# Side-chain swaps in a minibinder against an ABC transporter substrate-binding protein

The target is an ABC transporter substrate-binding protein from Hyphomicrobiales.

Target sequence: MLTNYENPFGIQQMKEVESIAAKLGINLATVKASTADEIGPAIRTFVGERVSIVLVLRDALFLAIRQKIAAFALASRIPTIYGYREHVESGGLISYGIDLRESYIRAASYVDRILKGEKPADLPIEFPTKLELVINLTTSKALGLEVPLFLQQRAAEIIE

Starting minibinder sequence: MTKKEKIYKKLTKKAMKVGSDEAFIVYMAIKDALGQDLSEKQLDRLDEGVDIIFEKIEEMLNQ

Predicted complex (target, then binder):
């Protein structure tokens, strides 16, 4: 997995993934990157360790440089999995997660209302809870991978 | 320590305690707001908001 140790949520995600990997008997390699310049070296480390797939943890830096991550992963012929669909729109292979855009818009609206004097206790806090699977078949083809039909049928969106 | 820095430290602690995607997204939204020029009154409102909004998120997730 790719993680940012400078992100406190990255550490929590890492612990969750480690627990699940241990339960499933999956060998987990961890590589950290805290700057954009560390992405290339991080991906080369995964190549050297011969990993089958890279899980890119949810992180603001990784989201901001999503095009660079996708480009390096594709050039190194490594499949990648993400938590936000925006990575897949930028050339990532697969994402599974909540709708970031809608959720951020809701969060921003709550913050704005608080700053304008609304009482936080009166805010009806609601977020989308649906997990969306997004698959990029152009990326799949470029990697020489076939995404199983049962996964394609469950996807909320297919990018071709 | 400035009022912004105090709010930011509380924000981080509260968001990490909840630890969900929703908590992370609210953390980002509040962090972005703290990067703006805020009045003393706005900072006071945001400071109170940090306490309450994460409690409401945790309640929502436990339903």
């Amino acid at each position: 997995m790719l993680t940012n140790y400078e992100n406190p949520f990255g550490i929590q995600q890492m612990k969750e993934v480690e627990s699940i990997a241990a339960k499933l008997g999956i060998n987990l390699a961890t590589v950290k990157a805290s700057t954009a310049d560390e992405i290339g070296p991080a991906i080369r480390t995964f190549v050297g360790e011969r990993v089958s797939i890279v899980l890119v943890l949810r992180d603001a830096l990784f989201l901001a440089i999503r095009q660079k991550i996708a480009a390096f992963a594709l050039a190194s012929r490594i499949p990648t999995i993400y938590g936000y669909r925006e990575h897949v729109e930028s050339g990532g292979l697969i994402s599974y997660g909540i709708d970031l855009r809608e959720s951020y818009i809701r969060a921003a609206s709550y913050v704005d209302r608080i700053l304008k004097g609304e009482k936080p206790a009166d805010l009806p806090i609601e977020f989308p809870t649906k997990l969306e699977l997004v698959i990029n078949l152009t990326t799949s083809k470029a990697l020489g991978l076939e995404v199983p039909l049962f996964l394609q049928q469950r996807a909320a969106e297919i990018i071709e | 320590m400035t009022k912004k820095e105090k709010i930011y430290k509380k924000l981080t602690k509260k968001a990490m305690k909840v630890g969900s995607d929703e908590a992370f997204i609210v953390y980002m939204a509040i962090k972005d707001a703290l990067g703006q020029d805020l009045s003393e009154k706005q900072l006071d409102r945001l400071d109170e908001g940090v306490d309450i909004i994460f409690e409401k998120i945790e309640e929502m997730l436990n339903q």

Every structure described here, and every gain, loss or lack of change in binding, is a computational estimate rather than a measurement.

Round 1. With the starting design as the baseline, I25L in helix 2 and M60A in helix 3 reduce predicted binding. Leu25 meets the same target residues as Ile25 (Leu100, Ser103 and Tyr104). Met60 lies against target Glu126 and Phe127, whereas the short Ala60 only grazes target Ile125, and other helix 2 contacts shift. Lost packing at position 60 is a plausible cause, although the swaps are not tested separately. Neither is kept.

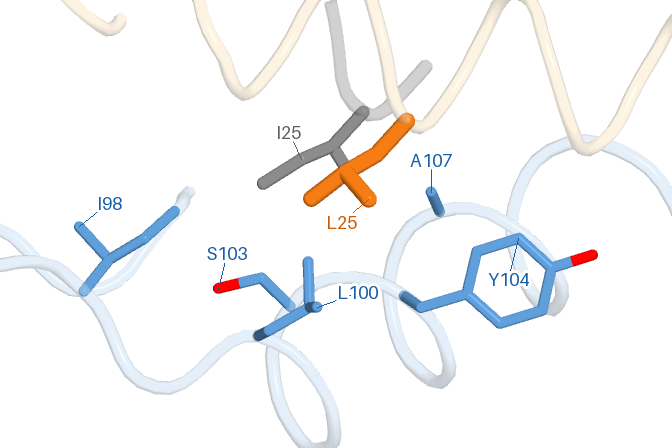
I25L beside target Leu100, Ser103 and Tyr104, with the old side chain in gray, the new one in orange and target residues in blue. The close-ups each come from a single predicted structure, whose polar contacts are dashed; the text goes by what most predictions agree on, which may be fewer bonds.

Round 2. I53V in helix 3 leaves predicted binding essentially unchanged. Ile53 has only marginal contact with target Tyr110 and Ile125, and Val53 is similarly loose against target Ile114 and Ile125. Removing a methyl group from such a lightly engaged side chain appears to cost little. The starting design remains the baseline.

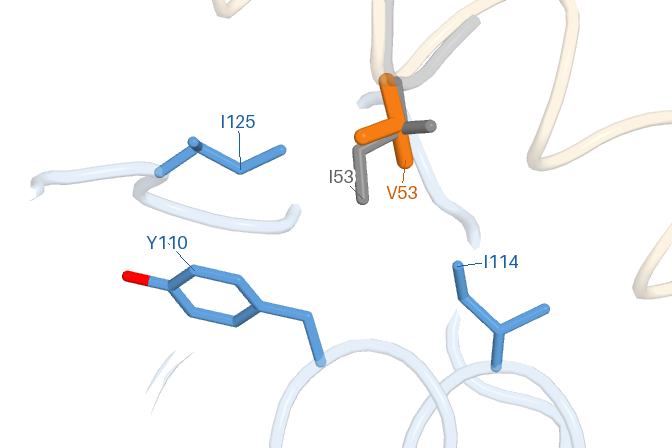
I53V with target Tyr110, Ile114 and Ile125.

Round 3. The single swap M60W is computed to be favorable. Trp60 retains the methionine's contacts with target Glu126 and Phe127 and extends to Thr129. Along the same helix, binder Ile52 gains packing against target Ala121, and binder Lys56 against target Leu123. The broad indole ring probably covers this target loop more fully and helps seat helix 3. M60W enters the baseline.

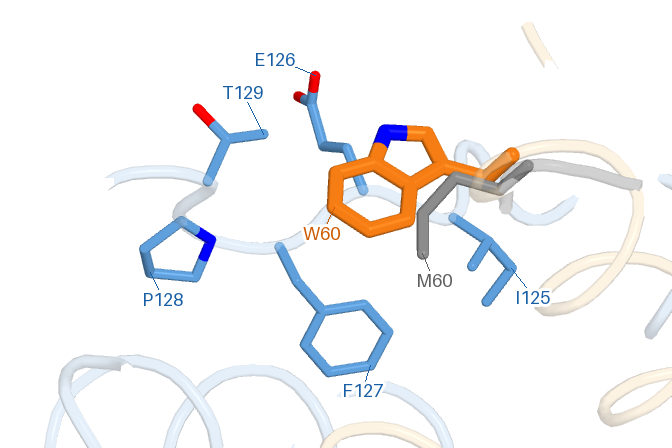
M60W along the target segment from Ile125 to Thr129.

Round 4. When D32F in helix 2 is paired with K56W in helix 3, computed binding goes down sharply. In the baseline, Asp32 hydrogen-bonds to target Tyr104, while Lys56 hydrogen-bonds to the backbone of target Ala121 and Leu123 and rests against both and Ile125. The variant cannot be placed reliably on the target, so its contacts are unknown. Both swaps put a bulky ring in place of a hydrogen-bonding charged group, and either could be responsible. Both are discarded.

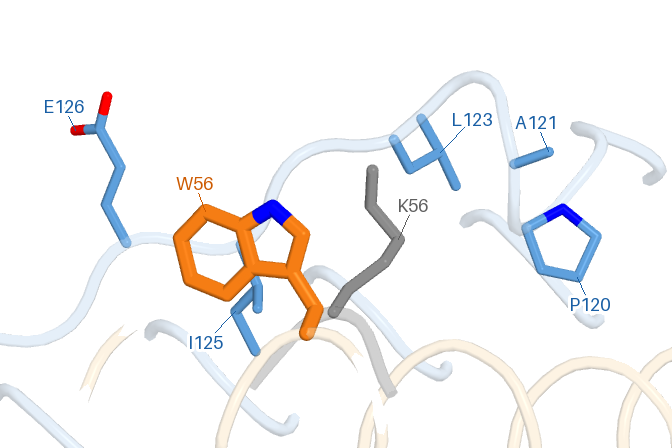
K56W with target Pro120, Ala121, Leu123 and Ile125.

Round 5. A15G in helix 1, with V26A and I30V in helix 2, greatly reduces predicted binding. Gly15 keeps little of the alanine's contact with target Phe9, and Ala26 loses the valine's contact with target Phe127. Binder position 30 stays at the fringe of target Val111. New packing elsewhere, including binder Met28 against target Tyr104, does not compensate. Poorer cover of the target's phenylalanines may explain the loss, and glycine may also destabilize helix 1. The baseline stands.

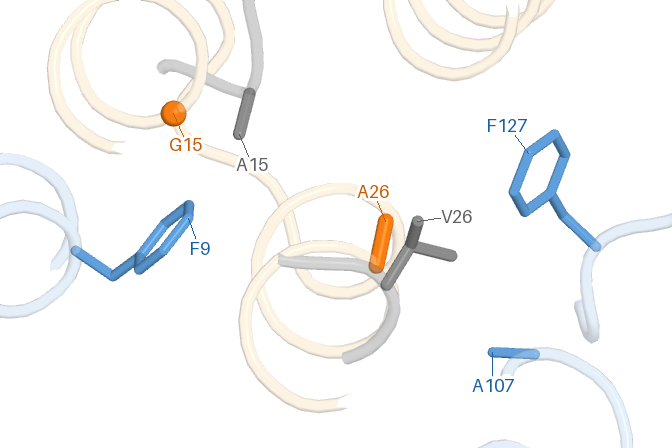
V26A and A15G with target Phe9, Ala107 and Phe127.

Round 6. The combination of F24L in helix 2 with E48K and G49N in helix 3 is computed to be unfavorable. Leu24 stays on target Phe9 but gives up the ring's contact with target Asp59. Lys48 loses the glutamate's faint contact with target Pro120, while Asn49 presses on target Ile114 and Pro120, which glycine hardly reaches. Nearby, binder Arg45, Ile52 and Ile53 each lose a packing partner, suggesting that the added bulk rearranges helix 3 contacts. The set is not carried forward.

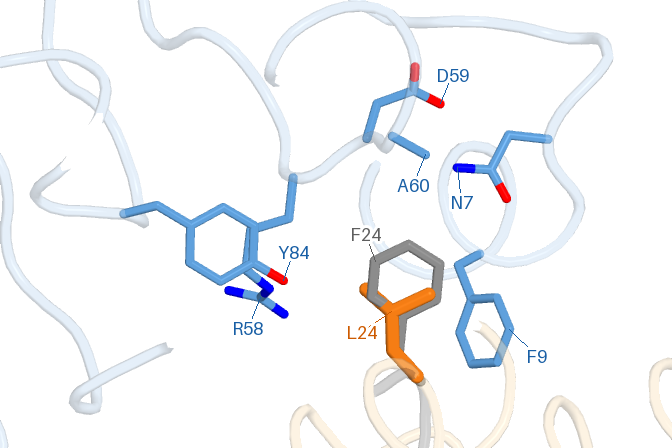
F24L among target Asn7, Phe9, Arg58 and Asp59.

Round 7. Computed binding goes up with F24H and D32A, both in helix 2. His24 preserves the contact with target Phe9, lies against target Arg58 instead of Asp59, and adds a hydrogen bond to target Asn7. Ala32 forfeits the hydrogen bond to target Tyr104, which therefore seems dispensable, and binder Met16 picks up target Gln12. A ring that can also hydrogen-bond plausibly suits this partly polar site, though the gain cannot be assigned to one swap. Both join the baseline.

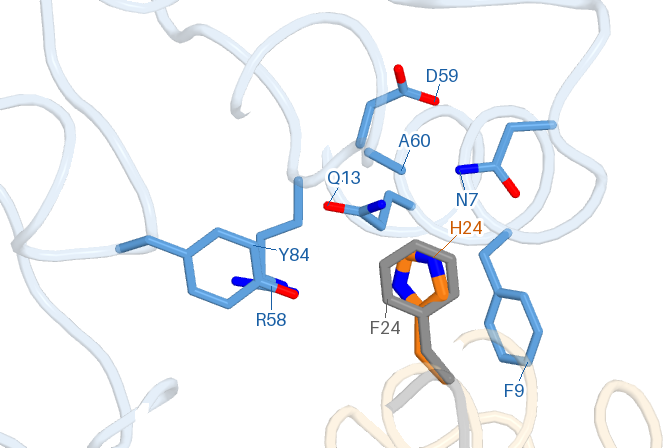
F24H among target Asn7, Phe9, Arg58 and Asp59.

Round 8. M16L, A32F and E48T, one in each helix, together improve predicted binding. Like Met16, Leu16 sits against target Pro8, Phe9 and Gln12, and it adds a backbone hydrogen bond with Gln12. Phe32 only skims target Tyr104, as alanine does, and Thr48 has no persistent target contact. The clearest new interaction is at position 16, but its contribution is not isolated. The tolerance of Phe32 here points to K56W as the likelier problem in round 4. All three swaps are kept.

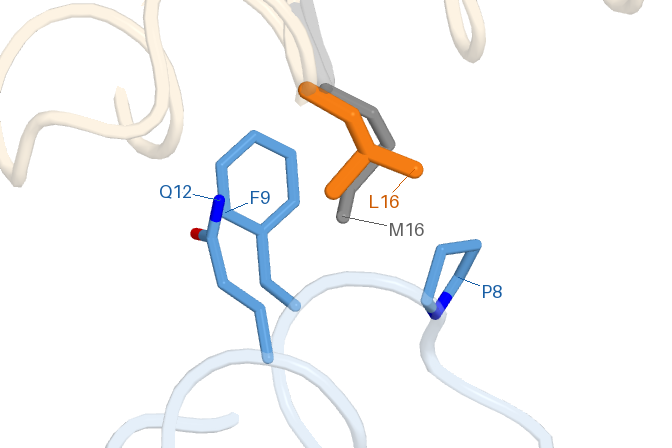
M16L next to target Pro8, Phe9 and Gln12.

Round 9. The helix 3 pair K56Y and W60K is computed to be strongly unfavorable. No dependable bound arrangement emerges, so only the old contacts can be interpreted. Tyr56 removes the amino group that bonds to the backbone of target Ala121 and Leu123, and Lys60 removes the ring covering target Glu126, Phe127 and Thr129. As in round 4, an aromatic residue at binder position 56 accompanies a large loss, again with another swap present. The baseline is retained.

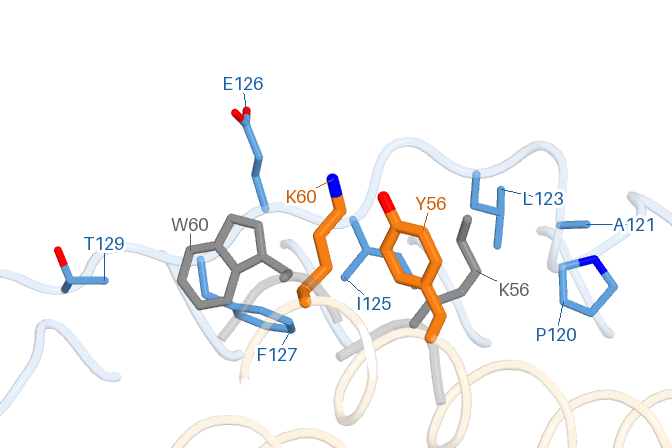
K56Y and W60K with target Ala121, Leu123, Glu126, Phe127 and Thr129.

Round 10. With Y27Q and A33E in helix 2, predicted binding falls steeply. Tyr27 rests on target Phe9, whereas Gln27 finds no lasting partner. Glu33 reaches target Val111 and Leu115 more fully than alanine, but this brings a carboxylate against nonpolar side chains. Binder Thr12, Glu22 and His24 also lose packing. The missing aromatic contact and the cost of stripping water from a charge are both reasonable explanations. Neither swap is adopted.

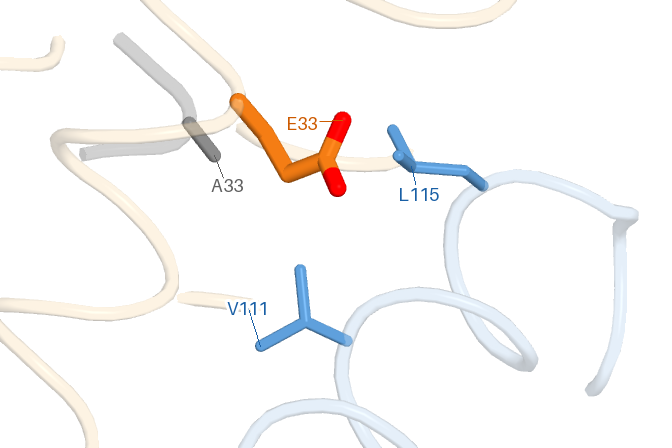
A33E beside target Val111 and Leu115.

Round 11. Q42L alone, in helix 3, produces a large drop in computed binding. Leu42 settles against target Leu115, which Gln42 only brushes, so the local change looks like a good hydrophobic match. Farther away, binder Glu22 loses target Ile98 and binder Met28 loses target Ala60. The binder may shift as a whole, but these contacts do not readily explain the size of the drop. Gln42 stays in the baseline.

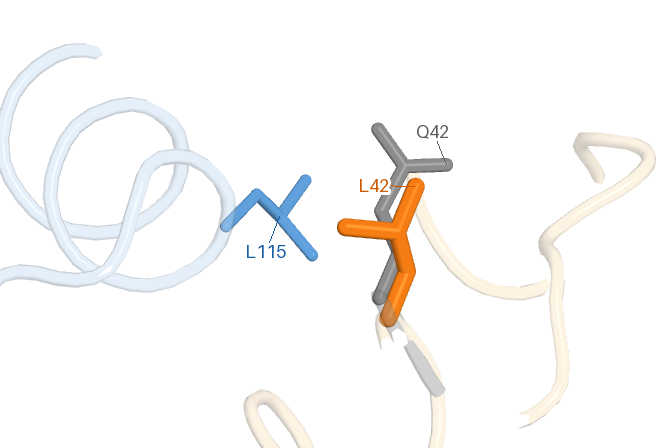
Q42L beside target Leu115.

Round 12. Predicted binding is greatly reduced by the reversion H24F combined with I57L in helix 3. Phe24 contacts target Phe9, Arg58 and Tyr84 but cannot form the histidine's hydrogen bond to target Asn7. Leu57 engages target Ile125 and Phe127 more closely than isoleucine, while its binder neighbor Lys56 loses packing against target Leu123. The result agrees with round 7 in suggesting a role for the His24 hydrogen bond, although I57L may contribute. Both swaps are dropped.

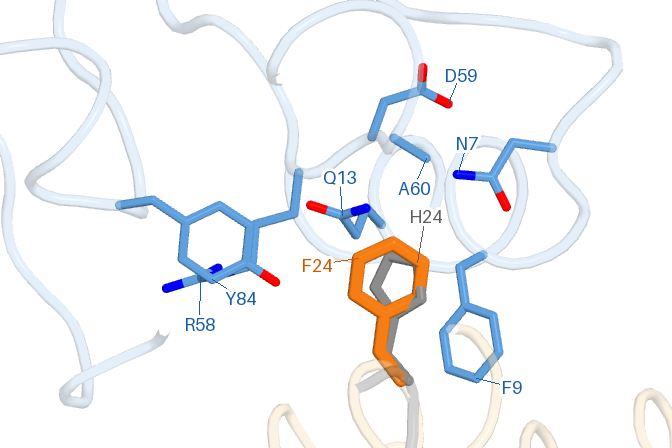
H24F among target Asn7, Phe9, Arg58 and Tyr84.

Round 13. A15Y, I25V and W60F are together computed to be highly unfavorable. Tyr15 contacts target Phe9, as alanine does, but binder Leu16 loses that residue and binder Thr12 loses target Pro8, which suggests crowding along helix 1. Val25 trades target Ile98 for Ala107, and Phe60 holds target Phe127 and Thr129 but no longer covers Glu126. Separate parts of the interface change at once, so the cause is unresolved. The baseline does not change.

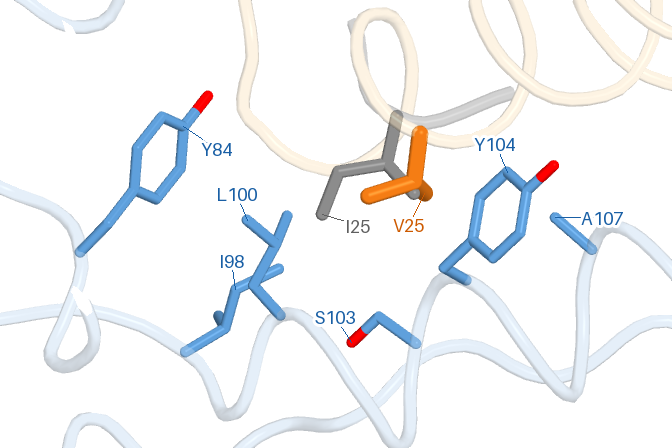
I25V with target Ile98, Leu100, Ser103, Tyr104 and Ala107.

Round 14. After E22K and Y27L in helix 2 and G49A in helix 3, computed binding goes far down. The modelled complex is too uncertain to show new contacts. In the baseline, Glu22 lies against target Ile98 and Phe127, Tyr27 covers target Phe9, and Gly49 sits just within reach of target Ile114 and Pro120. The charge reversal, the lost ring or the added methyl group could each be responsible. None of the swaps is retained.

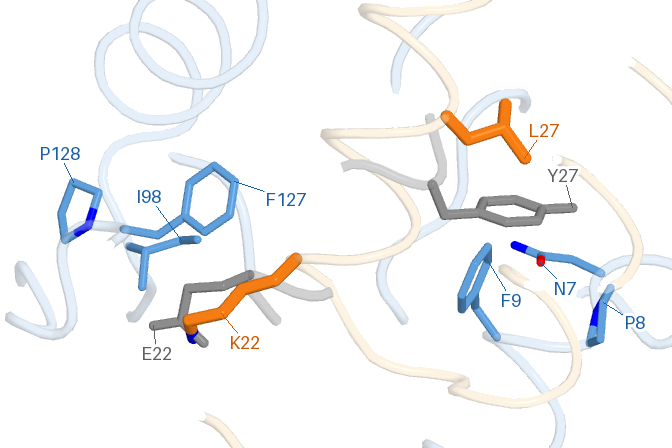
E22K and Y27L with target Pro8, Phe9, Ile98 and Phe127.

Round 15. E22Q is computed to be about neutral. Gln22 maintains the contacts with target Ile98 and Phe127 and adds a hydrogen bond to the backbone of target Pro128. Binder Tyr27 and Ile57 gain packing on target Pro8 and Phe127, respectively. The negative charge thus appears unnecessary at this position, and the new hydrogen bond may merely replace one with water. The baseline keeps Glu22.

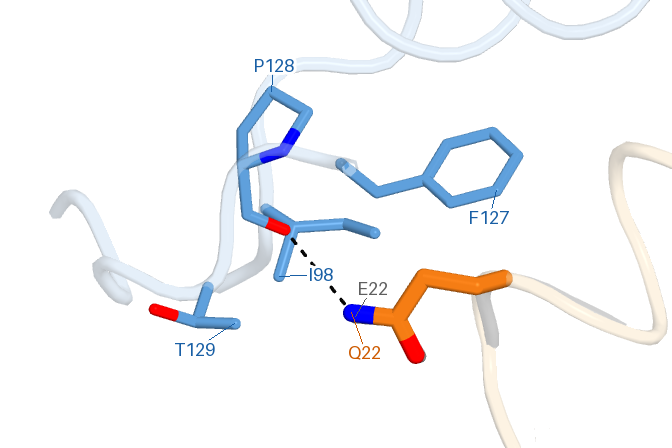
E22Q near target Ile98, Phe127 and Pro128.

Round 16. L16Y in helix 1, with I57F and W60L in helix 3, severely reduces predicted binding. The variant has no trustworthy placement on the target. Tyrosine may be too large for the site Leu16 occupies against target Pro8, Phe9 and Gln12, and Phe57 may crowd target Ile125 and Phe127. Leu60 also offers less surface than tryptophan to target Glu126, Phe127 and Thr129. These possibilities cannot be separated, and the swaps are discarded.

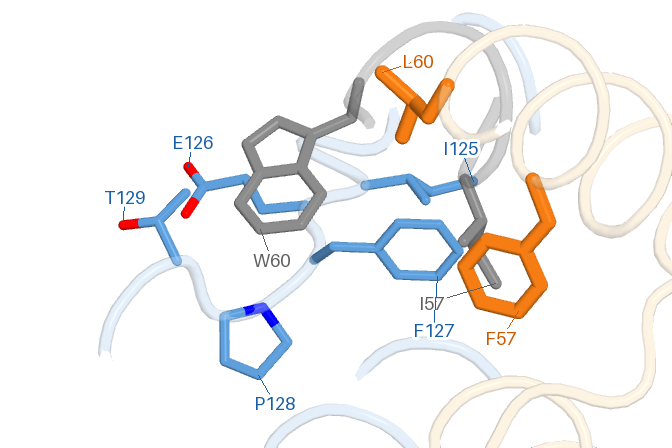
W60L and I57F along the target segment from Ile125 to Thr129.

The best design is the baseline established in round 8. It differs from the start by M16L, F24H, D32F, E48T and M60W, its predicted binding is much improved, and its interface is modelled with confidence.

Final minibinder sequence: MTKKEKIYKKLTKKALKVGSDEAHIVYMAIKFALGQDLSEKQLDRLDTGVDIIFEKIEEWLNQ

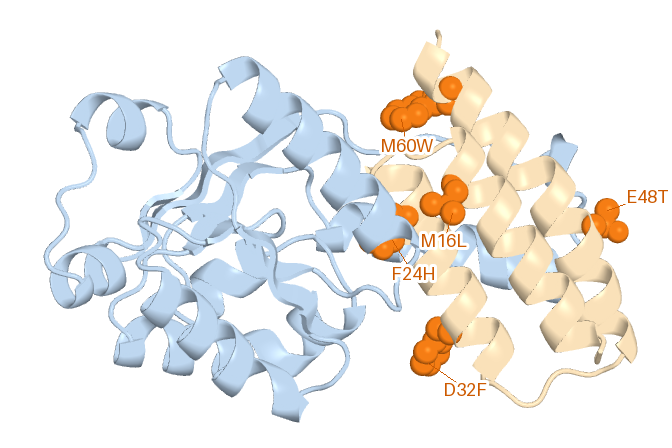
The final complex, with the target in pale blue, the binder in pale orange and side chains that differ from the start as orange spheres.

Against this target, the predictions favor a binder that surrounds target Phe9, using a small Ala15, an aliphatic Leu16, an aromatic Tyr27 and a polar ring, His24, that also bonds to target Asn7. In the middle of the interface, nonpolar binder Ile25 and Ala29 meet the target helix around Tyr104, binder Val26 covers target Phe127, and binder Asp21 forms a salt bridge with target Arg58. On helix 3, Arg45 and Leu46 hold the region around target Leu115, although they, like Asp21 and Ala29, are never varied. Along the target loop from Ala121 to Thr129, the predictions favor binder Lys56 for backbone hydrogen bonds and Trp60 for broad packing, the latter being the only gain traced to a single swap.

Binder positions 32 and 48 tolerate some change, as do 22 and 53 with conservative swaps. The predictions disfavor designs that shrink binder position 26 or 60, remove the ring at 27, place an aromatic residue at 15, 16 or 56, enlarge Gly49 or put a charge at 33, though all of this evidence comes from combined swaps. Leucine at binder position 42 is disfavored on its own, showing that an added hydrophobic contact need not improve predicted binding.